Designing a minibinder against a VapC family toxin

The target is a bacterial VapC family toxin from a type II toxin-antitoxin system.

Target sequence: MIILDTHTLIWFIMNDVKLSNNAKKLVVSSEAVFVSVATLWEIAIKMSIGKLSLDGDFDDLFPAQLLANELKVLPIHVDHLSQVSQLPLHHRDPFDRLIIAQGMVENMPIISRDAAFDAYPVKRIW

Starting binder sequence: SLEGLTLRQLFKIVNQVAVELRRRKKSGKKLSKKEIKENKEMKKLALKALEIYKEKGGPEIVYKKYKKILEAN

Folding the sequences together gives this model.
Amino acid sequence: MIILDTHTLIWFIMNDVKLSNNAKKLVVSSEAVFVSVATLWEIAIKMSIGKLSLDGDFDDLFPAQLLANELKVLPIHVDHLSQVSQLPLHHRDPFDRLIIAQGMVENMPIISRDAAFDAYPVKRIW
Amino acid sequence: SLEGLTLRQLFKIVNQVAVELRRRKKSGKKLSKKEIKENKEMKKLALKALEIYKEKGGPEIVYKKYKKILEAN
Repeated sequence: MIILDTHTLIWFIMNDVKLSNNAKKLVVSSEAVFVSVATLWEIAIKMSIGKLSLDGDFDDLFPAQLLANELKVLPIHVDHLSQVSQLPLHHRDPFDRLIIAQGMVENMPIISRDAAFDAYPVKRIW
Repeated sequence: SLEGLTLRQLFKIVNQVAVELRRRKKSGKKLSKKEIKENKEMKKLALKALEIYKEKGGPEIVYKKYKKILEAN
């Protein structure tokens, strides 16, 4: 089981060359691929404030892409939030901190290009 | 062969073509004769992958949405 960070999901959906070949293979071939509610929330916020522009509205892209790619939505549980509250401040992005906490609590590798994740006791793959 | 691919692998083909067709259209530039031929070949492959996706149990709402996208471009 693996979790995608926000950029990984966006680059996968948009067929962006920034997505590594290893990450692309893992997303396509893994039995269970998760996307956090935190990622979907971040995308929705950034689109609403004009900081992220995708080809289509949120409703047009994400229900179809989640279904078509068999991506599982990982809800936010109180124990994920408890873990966030204890995270050292190596990484300040609140969405990434929650994804890191979920990877730690659920014992799932995170597919992320961001080497800053390596400061935490979580497995990062790229 | 496409018949041996998983739903995710089939949809990846469909989505890659859909994204590329949209990118070429949004560029606003006239397509070369080579690009026009490539678009037709990519569209044929994506539509075939989408039909197999449907046959293997891919969600109907995804099938209908991407069929419209591919046929419109």

All structures and effects on binding described here are computed predictions, not measurements.

Does Q to K at binder position 9 improve or worsen binding to the target? It is predicted to worsen it. The edit puts a positive charge on the first helix, but neither version of the binder can be placed reliably on the target, so contacts cannot explain the loss. The starting design remains the running best.

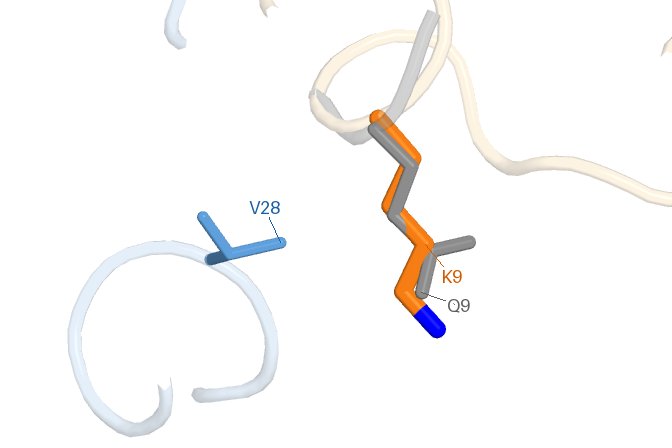
Q to K at position 9 near target V28, with the old side chain gray, the new one orange and the target's residues blue. Each close-up shows one of several predicted models, with close polar atoms joined by dashes; the text goes by what most predictions agree on, which may be fewer bonds.

Is a variant with Q to Y at position 9 and F to Q at position 11 expected to keep, gain or lose binding? It is expected to lose binding. The first helix gains an aromatic ring at one position and gives one up at another. The binder's placement stays uncertain, and neither edit can be blamed alone. Both are dropped.

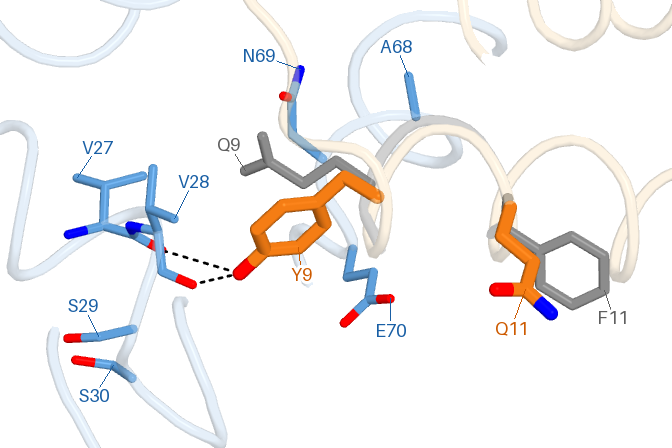
Q to Y at position 9 and F to Q at position 11, with the old binder laid onto the new pose near target V27 to S30 and A68 to E70.

If K to F at position 12 is the only difference from the running best, does binding remain the same? No, predicted binding increases greatly. The binder now takes up a well-defined position, with the new ring on its first helix resting against target F12, K24 and V28. This largely nonpolar patch probably suits an aromatic ring better than a charged lysine. The edit is carried forward.

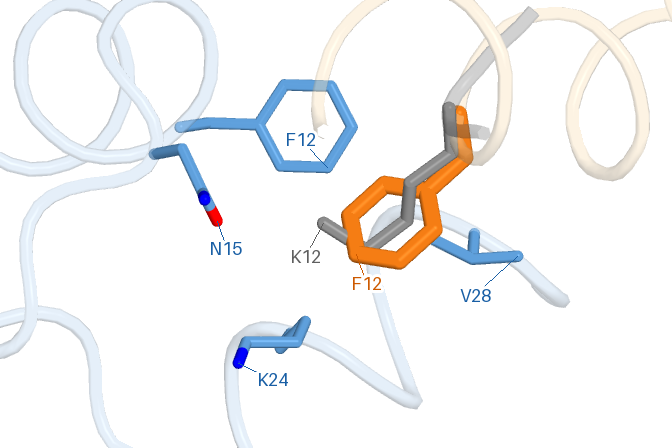
K to F at binder position 12, with target F12, N15, K24 and V28.

In your view, does R to Y at position 8 make the binder stick better? No, it makes modelled binding far worse. Binder R8, on the first helix, lies against target V28 and N69 and hydrogen bonds to the backbone of S30 and N69. With tyrosine, the binder no longer has a dependable placement. A rigid ring with a single hydroxyl probably cannot replace arginine's flexible reach and hydrogen bond donors, and R8 stays.

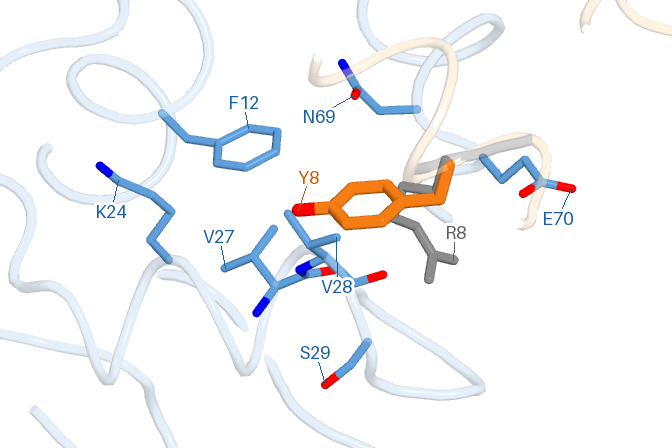
R to Y at position 8, with the variant laid onto the earlier design's pose near target residues including V28, S29, N69 and E70.

Does F to M at position 11 compromise binding? Yes, predicted binding is severely compromised. Binder F11 sits against target Q65, A68 and N69, whereas methionine keeps only A68. Elsewhere, binder N15, R22 and R23 lose contacts with target Q65, D55 and M14, respectively. New hydrogen bonds from binder R8 and Y53 to the target backbone at E70 and A68 do not compensate. The broad ring may help seat the whole first helix, and it is retained.

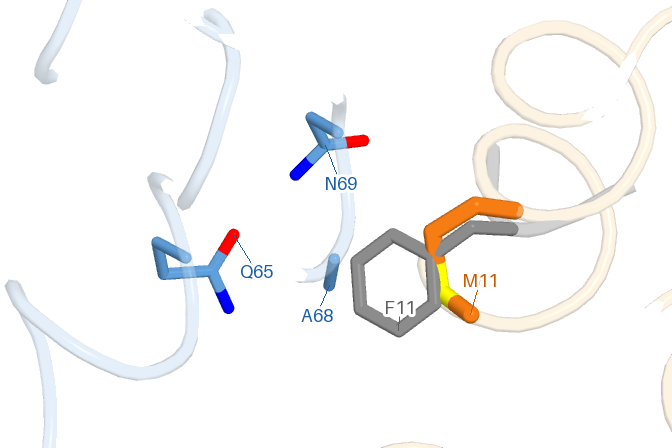
F to M at position 11, with target Q65, A68 and N69.

Taken together, do F to T at position 12 and I to E at position 36 improve or worsen binding? They are predicted to worsen it. The small threonine only grazes the target patch that the ring covers, although binder Y53 gains a hydrogen bond to the backbone of target A68. Position 36, on the second helix, makes no lasting target contact either way. Lost packing is a plausible cause, but the glutamate could also disturb the binder's fold. Neither edit is kept.

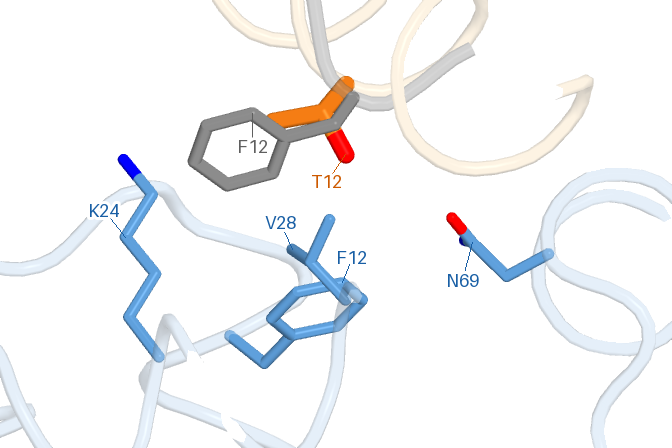
F to T at binder position 12, with target F12, K24, V28 and N69.

Would you expect the variant with P to A at position 59 to keep, gain or lose binding? It is predicted to gain binding. This loop residue touches target L67 before and after the edit. The contacts that change belong to binder R8, which trades packing against target V28 for S29 and E70, and a backbone hydrogen bond at N69 for one at V27. Removing proline's constraint may let the binder settle differently, though the link is indirect. This variant becomes the running best.

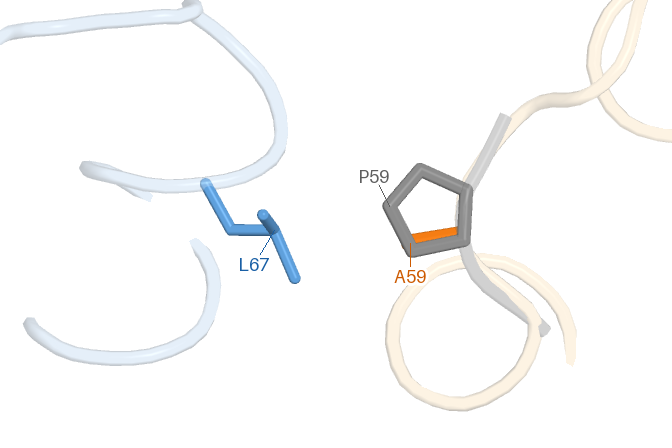
P to A at position 59, beside target L67.

If K to R at position 26 is the only change, does binding remain the same? Yes, computed binding is about the same. Either side chain reaches from the first helix to form a salt bridge with target D55, which suggests that either form of positive charge serves here. The running best keeps K26.

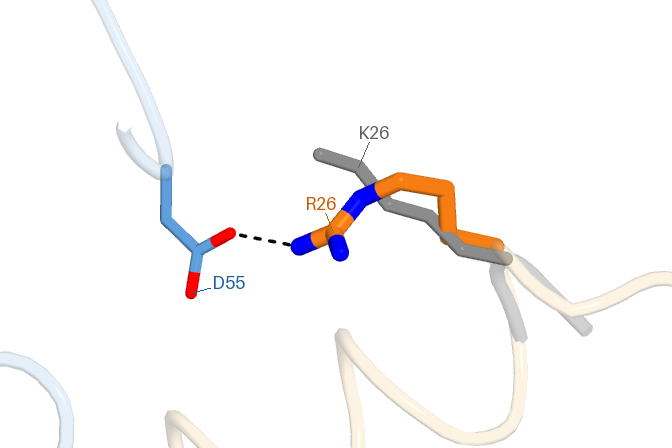
K to R at position 26, beside target D55.

Does F to T at position 11 help the binder hold on to the target? No, it makes predicted binding far worse. Without the ring lying across target Q65, A68 and N69, the binder cannot be positioned with confidence. Short, polar threonine and flexible, nonpolar methionine both fall well short, suggesting that this site needs the ring's size and shape as well as its nonpolar character. F11 stays.

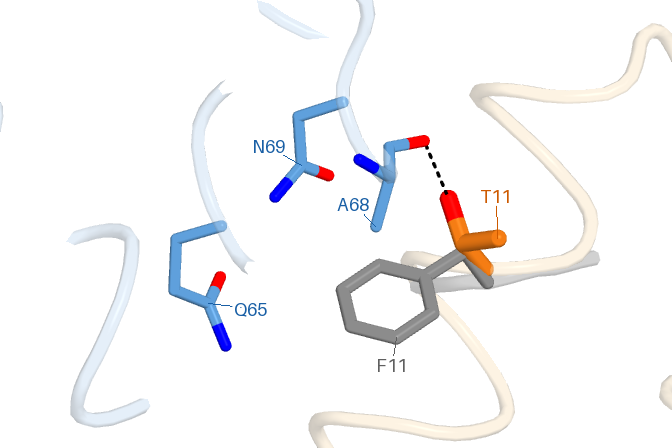
F to T at position 11, with target Q65, A68 and N69.

Is binding compromised by R to K at position 22? No, it is predicted to stay intact. Like arginine, lysine at this first-helix position leans against target D55 and forms a salt bridge with it. A long, positively charged side chain appears to be enough, as at binder position 26. With no clear gain, R22 is retained.

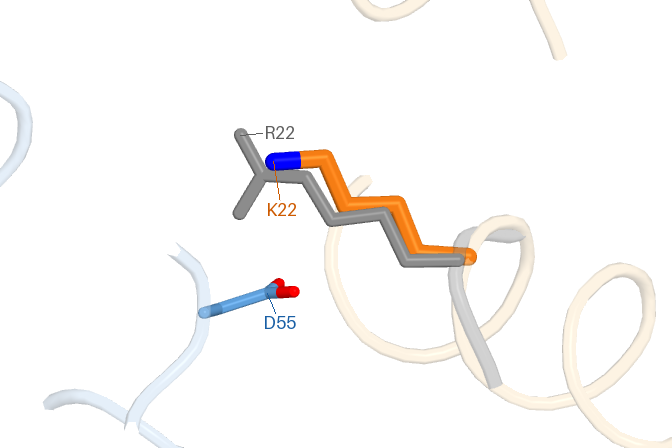
R to K at position 22, beside target D55.

Can you tell whether K to L at position 65 improves or worsens binding? It worsens modelled binding. Binder K65, on the third helix, hydrogen bonds to the backbone of target D60 and rests against A64. Leucine only brushes those residues, and its shorter side chain cannot donate a hydrogen bond, which probably accounts for the loss. The edit is discarded.

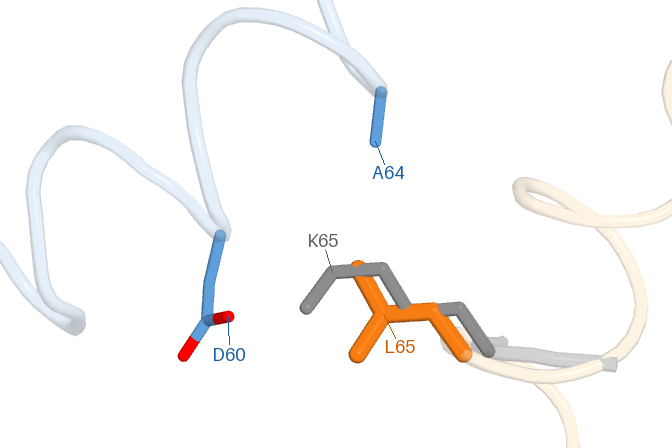
K to L at position 65, with target D60 and A64.

Is a variant with Q to S at position 16 and I to M at position 61 likely to keep, gain or lose binding? It is expected to gain binding. Position 16, on the first helix, only skims target N15 with either residue. On the third helix, I61 hardly reaches target L67, while M61 settles against P63 and A64. The unbranched methionine may fit this nonpolar surface better, but neither edit is tested alone, so the credit cannot be assigned. Both enter the running best.

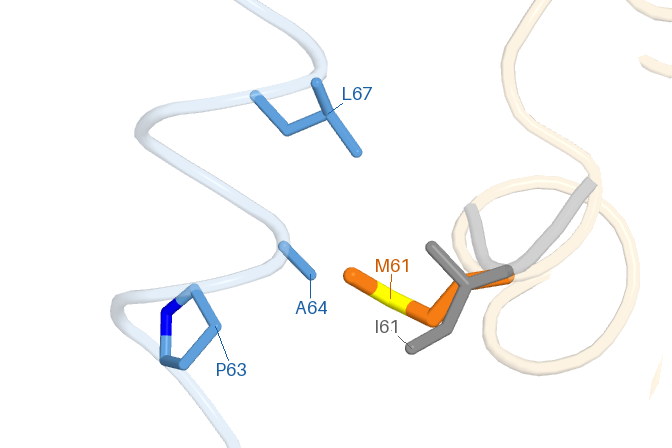
I to M at position 61, with target P63, A64 and L67.

With M to W at position 61 as the only difference from the running best, does binding stay the same? No, it is predicted to decrease. Tryptophan keeps the contacts with target P63 and A64 and adds L67. However, binder A59 loses its contact with target L67, and binder V62 loses both L67 and A68. The bulky ring seems to gain its own contact by displacing its neighbours, and M61 stays.

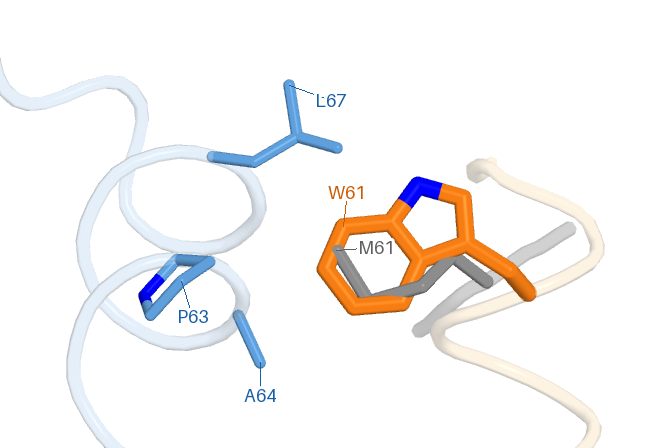
M to W at position 61, with target P63, A64 and L67.

Do N to S at position 15 and M to F at position 61 make the binder stick better? No, they make computed binding far worse. In the running best, binder N15 hydrogen bonds to target Q65 and the backbone of I13, while binder M61 covers target P63 and A64. The variant has no trustworthy placement to compare. Serine may be too short to make those bonds, and phenylalanine may be too rigid for its site, but their effects cannot be separated. Both edits are dropped.

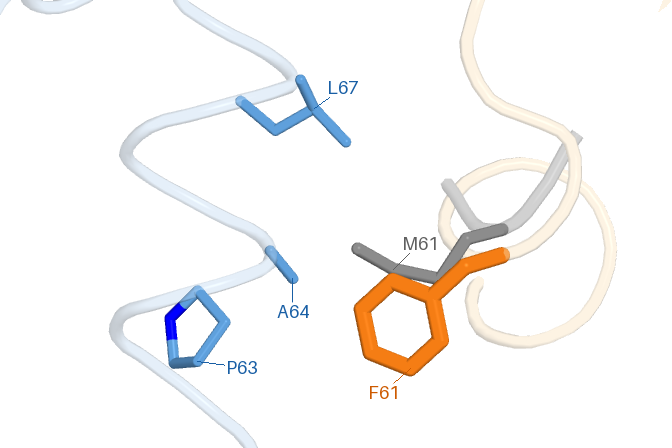
M to F at position 61, with target P63, A64 and L67.

Would you say R to H at position 8 compromises binding? Yes, the predicted loss is large. Binder R8 now hydrogen bonds to the backbone of target V27, V28 and S30, lies along S29, N69 and E70, and forms a salt bridge with E70. Histidine, like tyrosine, leaves the binder's position unresolved. Being shorter than arginine and mostly uncharged at neutral pH, it probably cannot sustain this network. R8 is kept.

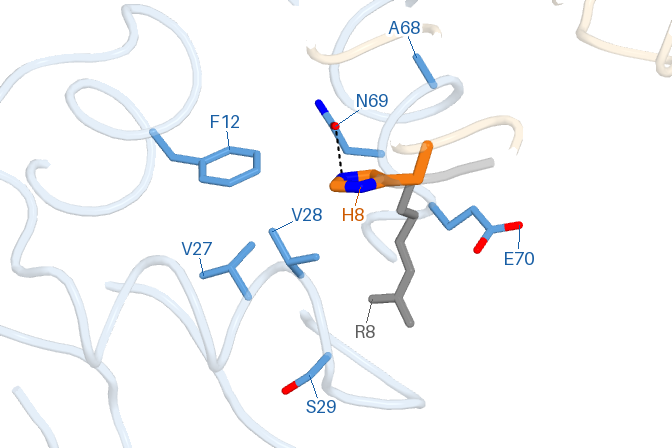
R to H at position 8, with target residues including V27, V28, S29, N69 and E70.

Does S to Q at position 1 improve or worsen binding? Neither, as it looks neutral in the prediction. This residue sits in a loop at the start of the binder, where neither polar side chain makes a persistent contact with the target. The running best is unchanged.

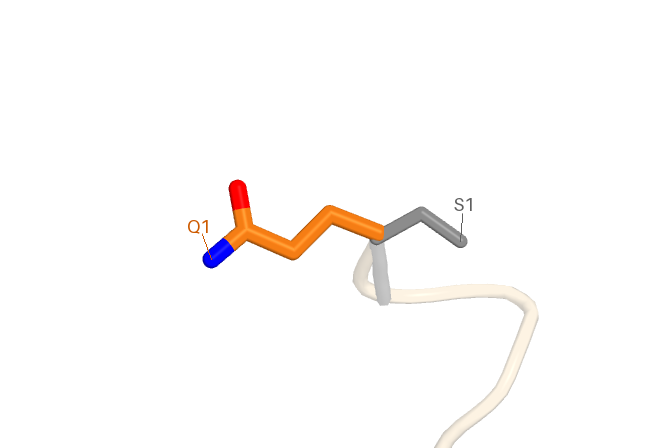
S to Q at position 1, with no target residue close enough to be drawn.

The best design overall carries K to F at position 12, Q to S at position 16, P to A at position 59 and I to M at position 61. It is predicted to bind far better than the starting design, with a confidently modelled interface.

Final binder sequence: SLEGLTLRQLFFIVNSVAVELRRRKKSGKKLSKKEIKENKEMKKLALKALEIYKEKGGAEMVYKKYKKILEAN

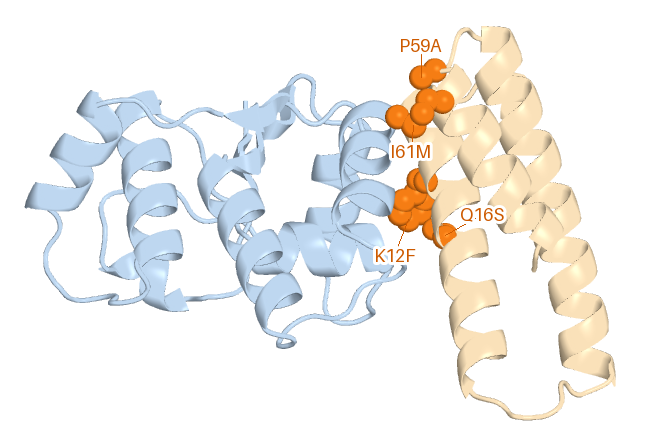
The whole final complex, with the target pale blue, the binder pale orange and the side chains that differ from the start as orange spheres.

Against this target, the predictions favor a first helix anchored by arginine at position 8, which engages the target backbone and E70, and by phenylalanines at positions 11 and 12. The ring at 11 covers target Q65, A68 and N69, and the ring at 12 meets target F12 and V28. Farther along, binder N15 hydrogen bonds to target I13 and Q65, and binder V19 and R23, neither of them varied, contact target M14. Either lysine or arginine serves at positions 22 and 26, facing target D55.

On the loop and third helix, the predictions favor alanine over proline at position 59, and methionine at 61, introduced alongside serine at 16. With binder V62, positions 59 and 61 cover the nonpolar surface of target P63, A64, L67 and A68, while lysine at 65 reaches the backbone of target D60. The predictions argue against swapping the arginine at 8 for a ring, giving up the ring at 11 or 12, removing the hydrogen bond donor at 65, or adding so much bulk at 61 that its neighbours lose contact with the target.